The target was the phosphate transport system regulatory protein PhoU from an unclassified Amycolatopsis, possibly a single domain of it: MRTATSEQLARAAADLRRLARSTAAAMERASVALAEADAALADEIVADSVRLDREREELARKAPGLRAPAVTVLATIHALTELERMSLLALAVARAVQRCYPHPVLPHELTPDFVEMGRIAVWLAELTAGTGEVRSLISIEDDLDDLRRIVADVRNRCDGTAVADVVLLSRHYERFADHAVLLGRLMKSAVPRSQATGTAA

The starting binder was a nanobody: QVKLEESGGGLVQAGGSLRLSCAASGSTFSNYTMGWFRQAPGKEREFVADIGGYNDFTYYADSVKGRFTIYRDNYKNTVYLQMNSLKPEDTAVYYCNASRRARGLNYWGQGTQVTVSS

Modelled complex:
């Protein structure tokens, strides 16, 4: 059964943008929860993840049947895979906060590094949601390289046995950002600029 | 803080060439995305070219591809825009930009006028 219309395609594109915004928000909230040792916020993130998973899975079921160019359908399916990976990383950060309760996950001296990594990772993910500003690939790669340099600095400052979980968390931020950059490339094919106006080719 | 000073603008006939320079000073320079933007009278500022802080990859607006070249000299803390085959449509104030946008860092120079006569 395959049914796609201009309205169905426009709805799928809007859903994909909304999922991208929700995924960026999940990482932003997870990063705040980590920095502030806020287990209640972490609980909310974990609970919200169930709804986001359901919505992502529903779009994934509809995507193969969309009446759209093959490149658009494939990009949409691939984008949903990237969003799943990003959501799992945000969730892993939130779960670390829950597991360490009532204690902070982060050493105090590393909190500013994680705040900055979070800012960069969320910024990169928000660009994929189509929030307006046109970016060269150069600016995107420089921002990603900034994050990678912070990750390396965290690793260099983490010598000793108590730091393995902190290093793993910094890698989650790096992986999230890598997926966000790939997602941005996919979204260009998955959400064409004129989709909302309904003009079929 | 990064301070940017453009130079090299002027009046040139169509088909001619100019090289713009943007000297940067302040606490850090080498890891910023550096770029050139331009603004013609009555128009919005538009992107021209940029160059990476970490990898020297470049990107150009379609309207200038093949005619303009951006490059940098980290010893001199300077970024350049070589403009060849200039057209009257290239007439604008050219602005240098240094940015790390994910960190909220975005610096502009004061601009240099380029005028291309027909």
């Amino acid at each position: 059964m395959r049914t796609a219309t201009s309205e169905q395609l426009a709805r799928a594109a809007a859903d994909l943008r909304r999922l991208a915004r929700s995924t960026a928000a999940a990482m932003e909230r997870a990063s705040v929860a980590l920095a502030e040792a806020d287990a209640a916020l972490a609980d909310e993130i974990v609970a919200d993840s169930v709804r986001l998973d359901r919505e992502r899975e529903e779009l994934a079921r509809k995507a193969p049947g969309l009446r759209a160019p093959a490149v658009t359908v494939l990009a949409t399916i691939h984008a949903l895979t990237e969003l799943e990976r990003m959501s799992l990383l945000a969730l892993a950060v939130a779960r670390a906060v829950q597991r360490c309760y009532p204690h902070p996950v982060l050493p105090h001296e590393l909190t500013p590094d994680f705040v900055e990594m979070g800012r960069i990772a969320v910024w990169l993910a928000e660009l994929t949601a189509g929030t307006g500003e046109v970016r060269s690939l150069i600016s995107i790669e420089d921002d990603l390289d900034d994050l990678r340099r912070i990750v390396a600095d965290v690793r260099n400052r983490c010598d000793g046995t108590a730091v393995a979980d902190v290093v793993l968390l910094s890698r989650h931020y790096e992986r999230f950002a890598d997926h966000a950059v790939l997602l941005g490339r996919l979204m260009k094919s998955a959400v064409p600029r004129s989709q909302a106006t309904g003009t079929a080719a | 803080q990064v301070k940017l000073e453009e130079s090299g603008g002027g009046l040139v006939q169509a088909g001619g060439s100019l090289r713009l320079s943007c000297a940067a000073s302040g606490s850090t320079f080498s890891n910023y995305t550096m770029g050139w933007f331009r603004q013609a009278p009555g128009k919005e500022r538009e992107f021209v070219a940029d160059i990476g802080g970490y990898n020297d990859f470049t990107y150009y607006a379609d309207s200038v591809k093949g005619r303009f070249t951006i490059y940098r000299d980290n010893y001199k803390n300077t970024v350049y825009l070589q403009m060849n085959s200039l057209k009257p449509e290239d007439t604008a104030v050219y602005y240098c930009n240094a940015s790390r946008r994910a960190r909220g860092l975005n610096y502009w120079g004061q601009g240099t006028q380029v005028t291309v006569s027909s």

The site was mostly helical, with an acidic stretch formed by Glu141, Asp142, Asp143, Asp145 and Asp146, hydrophobic side chains at Ile120, Trp123 and Ile138, and positive charges at Arg119, Arg135 and Arg149. Numbering runs sequentially along each chain rather than by an antibody scheme. In what follows, residues numbered 116 or higher are the target's, and all others the binder's. Every structure and outcome here was computed, and none was measured.

The first variant was T33V/G52S/Y54R. In CDR1, Thr33 had touched Ser139 and hydrogen-bonded to Asp142. In CDR2, Gly52 had grazed Ile138 and Asp142, while Tyr54 lay against Asp142, Asp145, Asp146 and Arg149. The variant came out ahead in the prediction and became the running best. The pose shifted: Val33 stayed on Ser139, Ser52 met Ile138, and salt bridges joined Arg54 to Asp145 and Asp50 to Arg135. Better charge pairing may have helped, though no single mutation could be credited.

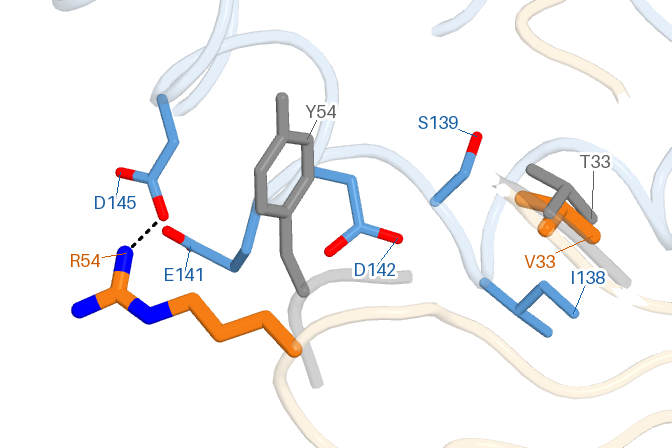
Y54R and T33V near Ser139, Asp142 and Asp145, with the old binder laid onto the new pose, old side chains gray, new ones orange and target residues blue. Dashes in these pictures mark polar contacts in a single prediction; the text follows the consensus of the predictions, so the two can differ.

N31H replaced a CDR1 asparagine that hydrogen-bonded to Arg149. It too came out ahead in the prediction and was carried forward. His31 packed against Arg149, perhaps because a flat ring suits the face of a guanidinium group.

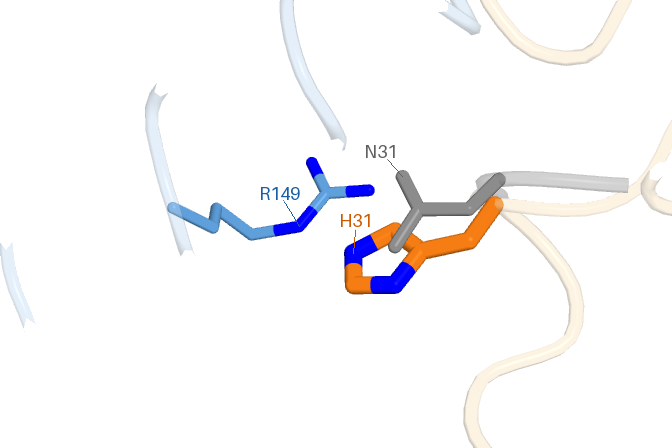
N31H beside Arg149.

T28D/H31N/R54Y altered Thr28, which had no stable partner, His31 on Arg149, and Arg54, now salt-bridged to Glu141 and Asp145. The prediction put it far behind, with no reliable pose. Undoing two earlier changes while adding an acid near an acidic site plausibly explained this.

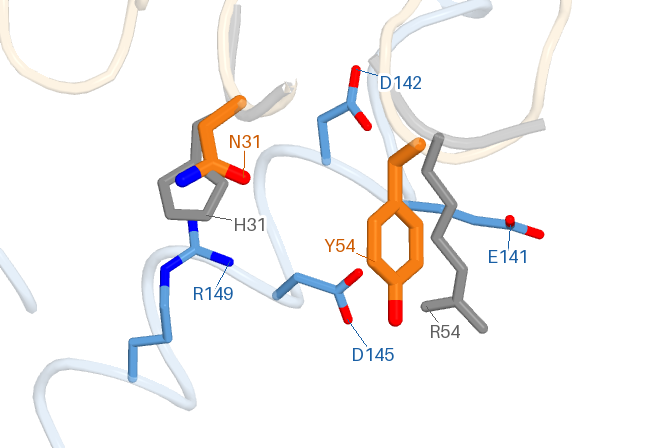
R54Y and H31N laid onto the earlier pose, near Glu141, Asp145 and Arg149.

R54K exchanged that same arginine for another base. It came out level with the running best and was not kept. Lysine retained the Asp145 salt bridge and the backbone hydrogen bond to Asp142, so the lost link to Glu141 seemed dispensable.

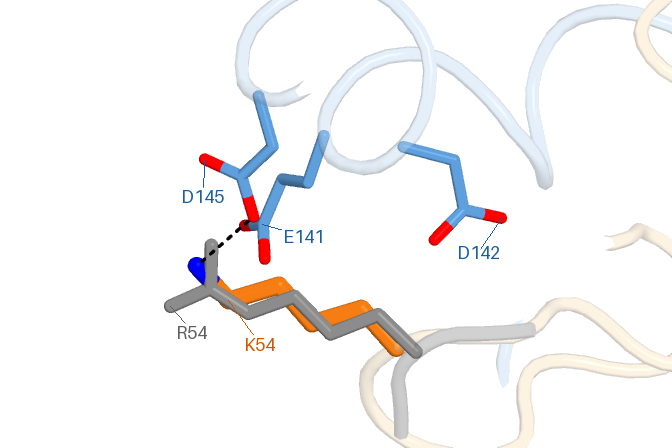
R54K with Glu141, Asp142 and Asp145.

D50E/S52N/R54K combined this exchange with longer replacements for Asp50, paired with Arg135, and Ser52, resting on Ile138. It fell behind in the prediction. Glu50 kept the salt bridge and Asn52 bonded to the Ile138 backbone, but Arg101 lost a hydrogen bond to Ser136. Since R54K alone was neutral, the added bulk at 50 or 52 was the likelier cause.

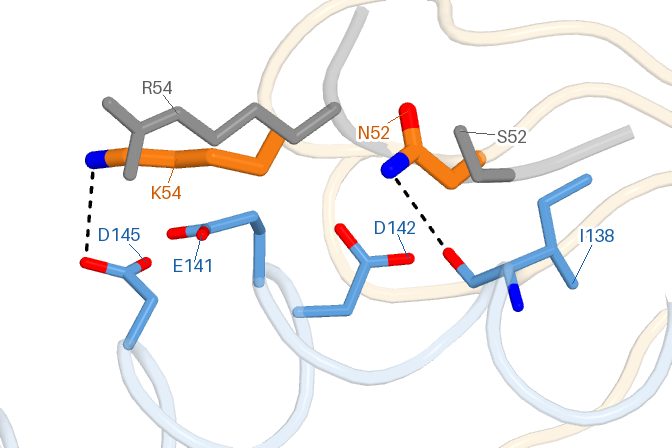
R54K and S52N near Ile138, Asp142 and Asp145.

F57Y/A102D/R103F changed Phe57, which lay on Ile138, and two CDR3 residues. Ala102 nestled against Ile120, Trp123 and Asp143, while Arg103 touched Ile120, paired with Asp146 and made a backbone hydrogen bond with Arg119. This variant came out far behind, and no dependable pose was predicted. An acid beside Asp143 and the removal of a salt bridge were both plausible causes.

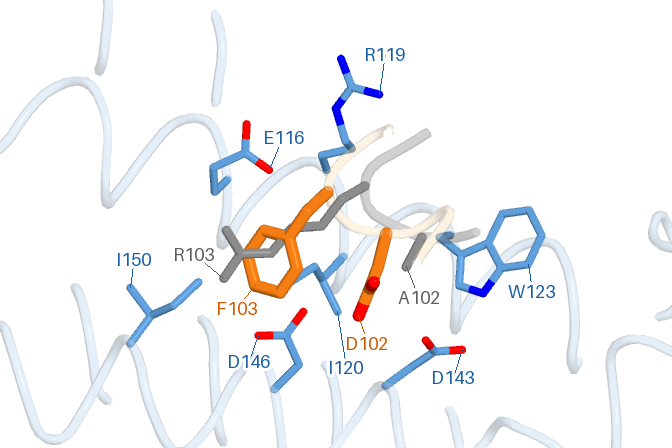
A102D and R103F laid onto the earlier pose, near Ile120, Trp123, Asp143 and Asp146.

I51V/R54Q shortened Ile51, which only brushed Ile138, and removed the charge facing Glu141 and Asp145. The prediction was essentially a tie, leaving the running best in place. Gln54 hydrogen-bonded to Asp145 and kept the backbone bond to Asp142, suggesting that a neutral donor could serve here.

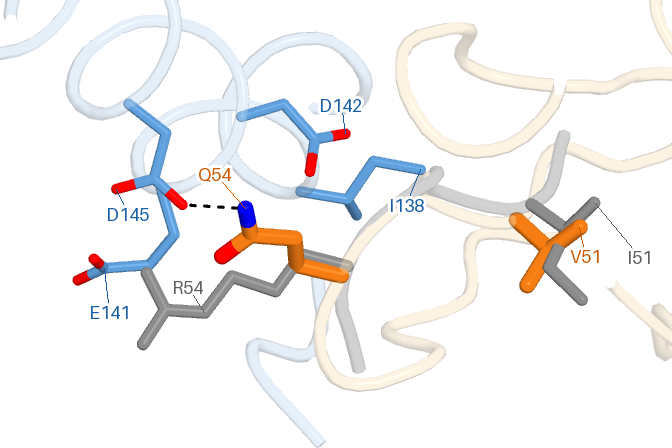
R54Q and I51V near Ile138, Asp142 and Asp145.

S52T/G104K added a methyl group to the serine on Ile138 and a side chain to Gly104, which skimmed Arg119. It landed far behind in the prediction, without a trustworthy pose. Threonine may have crowded Ile138, or lysine may have disturbed CDR3 or repelled Arg119.

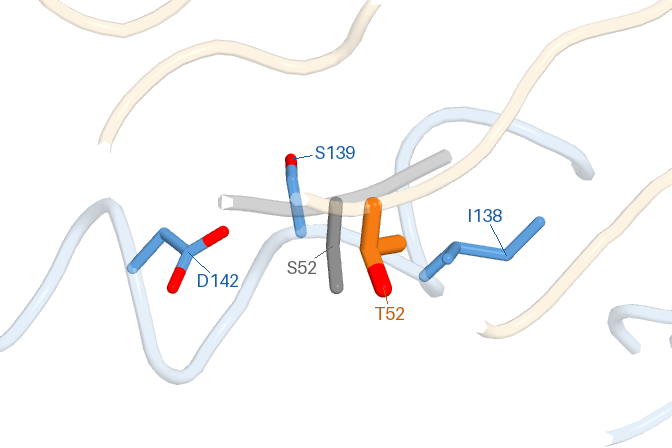
S52T with Ile138, Ser139 and Asp142.

D50Y/I51V/R101D replaced the Asp50 paired with Arg135, the peripheral Ile51, and Arg101, which lay on Trp123 and bonded to Ser136 despite the nearby positive Arg135. It came out far behind, with no convincing placement predicted. Val51 had been tolerated before, which pointed to the loss of Asp50, Arg101 or both.

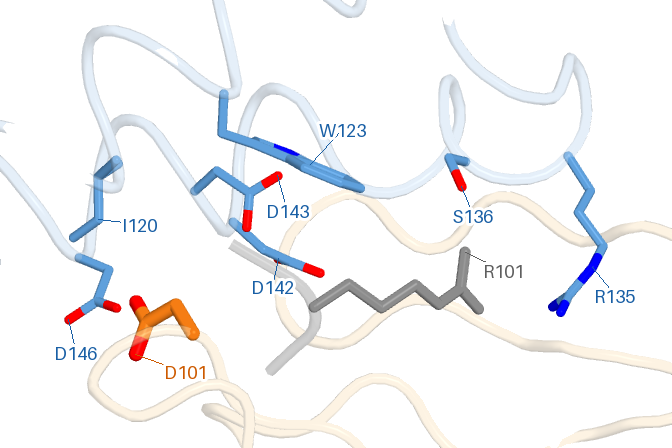
R101D laid onto the earlier pose, near Trp123, Arg135 and Ser136.

G53D/R54I changed the two residues whose backbones bonded to Asp142, the second also pairing with Glu141 and Asp145. The variant came out behind in the prediction. It adopted a different pose, with Ile54 on Ile140 and Asp53 bonded to Ser139 but close to the like charge of Glu141. An acid and a hydrophobic side chain probably suited the original acidic patch poorly.

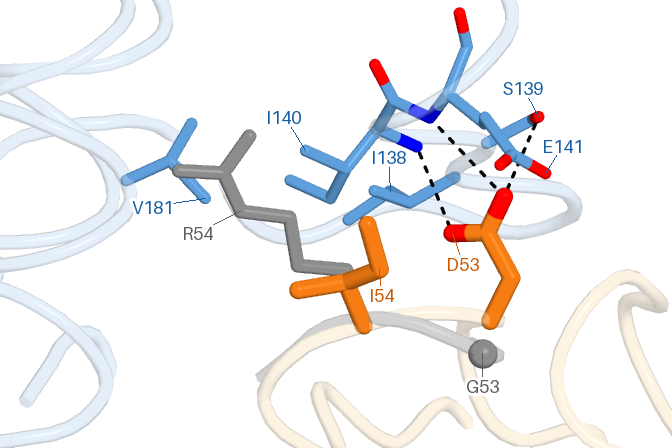
G53D and R54I near Ser139, Ile140 and Glu141, with the old binder laid onto the new pose.

F57K/R101S took Phe57 off Ile138 and Arg101 off Trp123 and Ser136. The prediction left it far behind, with its placement uncertain. Either mutation could have cost useful packing against a hydrophobic target side chain.

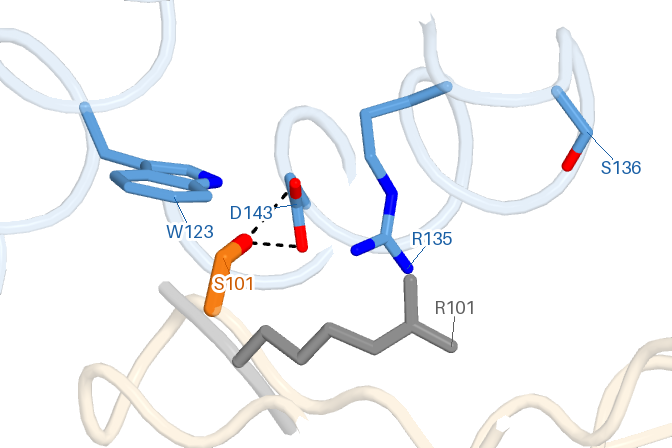
R101S with Trp123, Arg135 and Ser136.

R54Y/N55S/F57L altered the arginine paired with Glu141 and Asp145, an asparagine bonded to Glu141, and the ring on Ile138. It also came out far behind in the prediction. Tyr54 resumed its starting contacts, Ser55 found no lasting partner, and Leu57 scarcely reached Ile138. His31 left Arg149 and framework Phe47 left Arg135, suggesting a slide back toward the starting arrangement.

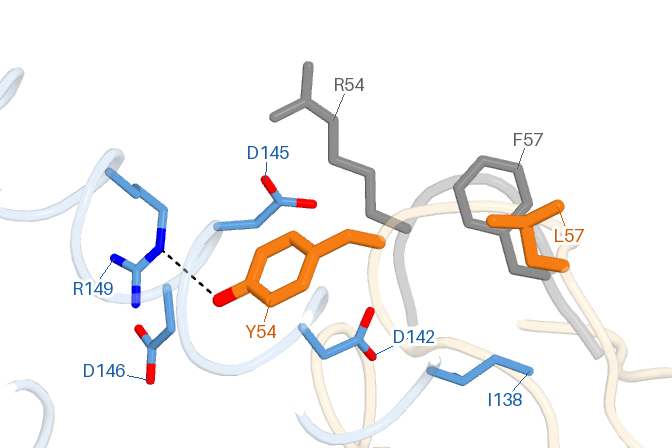
R54Y and F57L near Ile138, Asp145, Asp146 and Arg149, with the old binder laid onto the new pose.

F57R/R103D put a base in place of the ring on Ile138 and reversed the charge that paired with Asp146. This pair fell far behind in the prediction and gave no credible pose. Asp103 would have faced Glu116 and Asp146, a likely repulsion, although losing Phe57 may also have mattered.

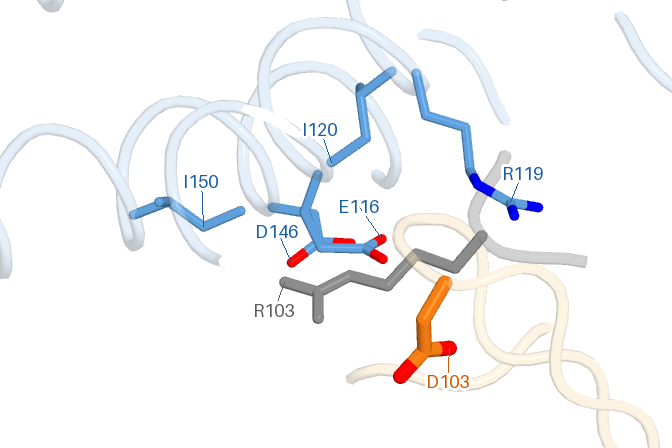
R103D laid onto the earlier pose, near Glu116, Ile120 and Asp146.

A102D/R103L changed only the alanine against Ile120, Trp123 and Asp143 and the arginine paired with Asp146. Again the variant came out far behind, with no settled pose predicted. Changing this CDR3 pair was thus sufficient, probably by making it negative where the target was already acidic.

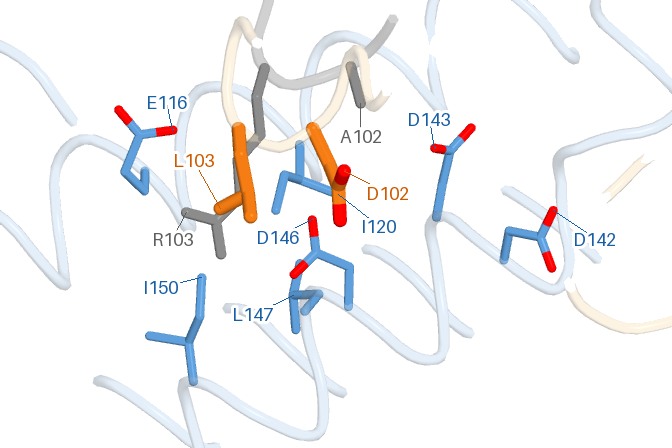
A102D and R103L laid onto the earlier pose, near Ile120, Asp143 and Asp146.

I51V/R54Q/G104I revisited the residues facing Ile138 and Asp145 and also replaced the glycine near Arg119. It came out far behind in the prediction and could not be placed reliably. Because I51V/R54Q had been neutral, G104I was implicated. Glycine's slight contact did not explain this, but CDR3 may have needed its small size or backbone freedom.

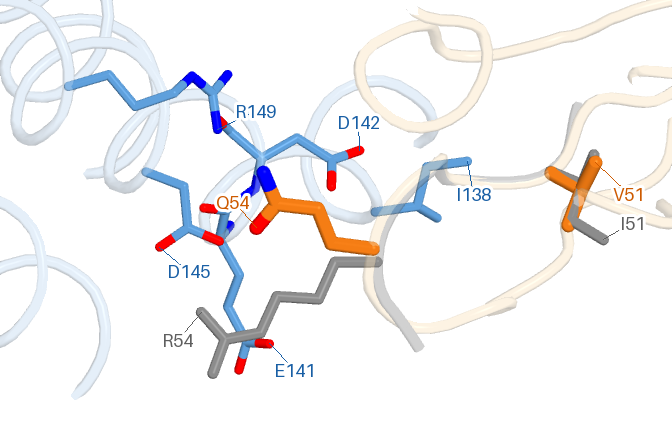
R54Q and I51V laid onto the earlier pose, near Ile138, Asp142 and Asp145.

R54K/R100K substituted lysine for the arginine paired with Glu141 and Asp145 and for CDR3's Arg100, which sat near the like charge of Arg149. The variant came out ahead in the prediction and became the running best. Lys54 held Asp145, Tyr59 gained contact with Ile138, and Lys100, though still near Arg149, formed a salt bridge with Asp146. R54K alone had changed little, so the gain probably came from Lys100.

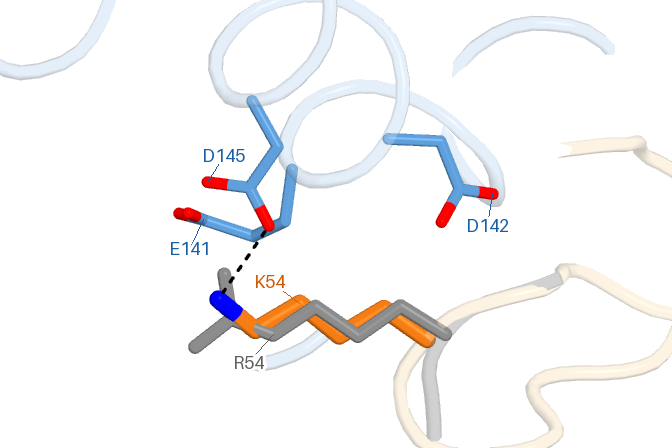
R54K near Glu141, Asp142 and Asp145.

Y59D replaced the tyrosine lying across Arg135 and Ile138. The prediction placed it far behind. Asp59 hardly reached either residue, and Ser52 also lost contact with Ile138. The ring's broad surface apparently mattered more than an opposite charge near Arg135.

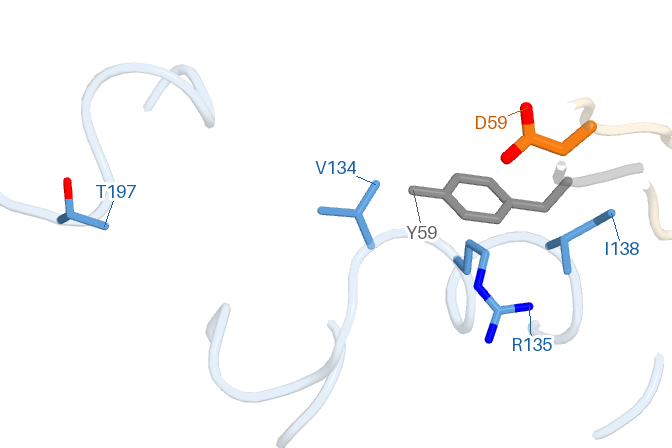
Y59D with Arg135 and Ile138.

The best design overall carried N31H/T33V/G52S/Y54K/R100K and came out far ahead of the start in the prediction, with a confidently modelled interface: QVKLEESGGGLVQAGGSLRLSCAASGSTFSHYVMGWFRQAPGKEREFVADISGKNDFTYYADSVKGRFTIYRDNYKNTVYLQMNSLKPEDTAVYYCNASKRARGLNYWGQGTQVTVSS

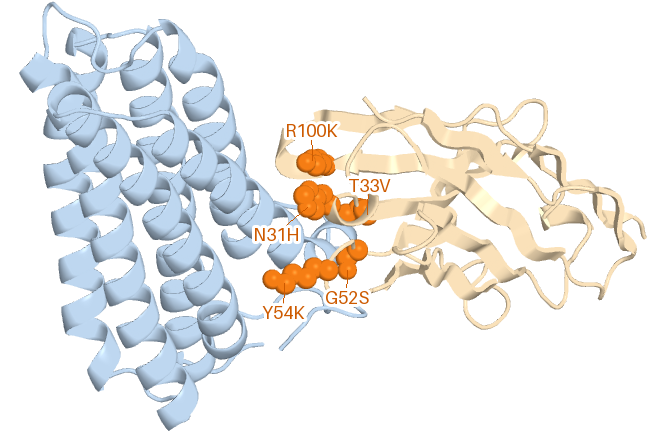
The final complex, with the target pale blue, the binder pale orange and side chains that differ from the start as orange spheres.

The predictions favored a binder that met the target's acidic stretch with bases and hydrogen-bond donors: lysine at 100 and arginine at 103 for Asp146, and lysine, arginine or glutamine at 54 for Asp145, with the backbone of Gly53 and residue 54 holding Asp142. They favored rings on the flanking residues, with His31 on Arg149, Phe57 on Ile138, and Tyr59 across Ile138 and Arg135, which also paired with Asp50. Arg101 and the small Ala102 covered Trp123, the latter also meeting Ile120.

The clearest things to avoid were shrinking Tyr59 to aspartate and putting bulk at Gly104. Variants that placed acids at 53 or 101 to 103, enlarged Asp50 or Ser52, replaced Phe57 or restored Tyr54 were also predicted to fare worse, although those mutations were only ever tested in combination.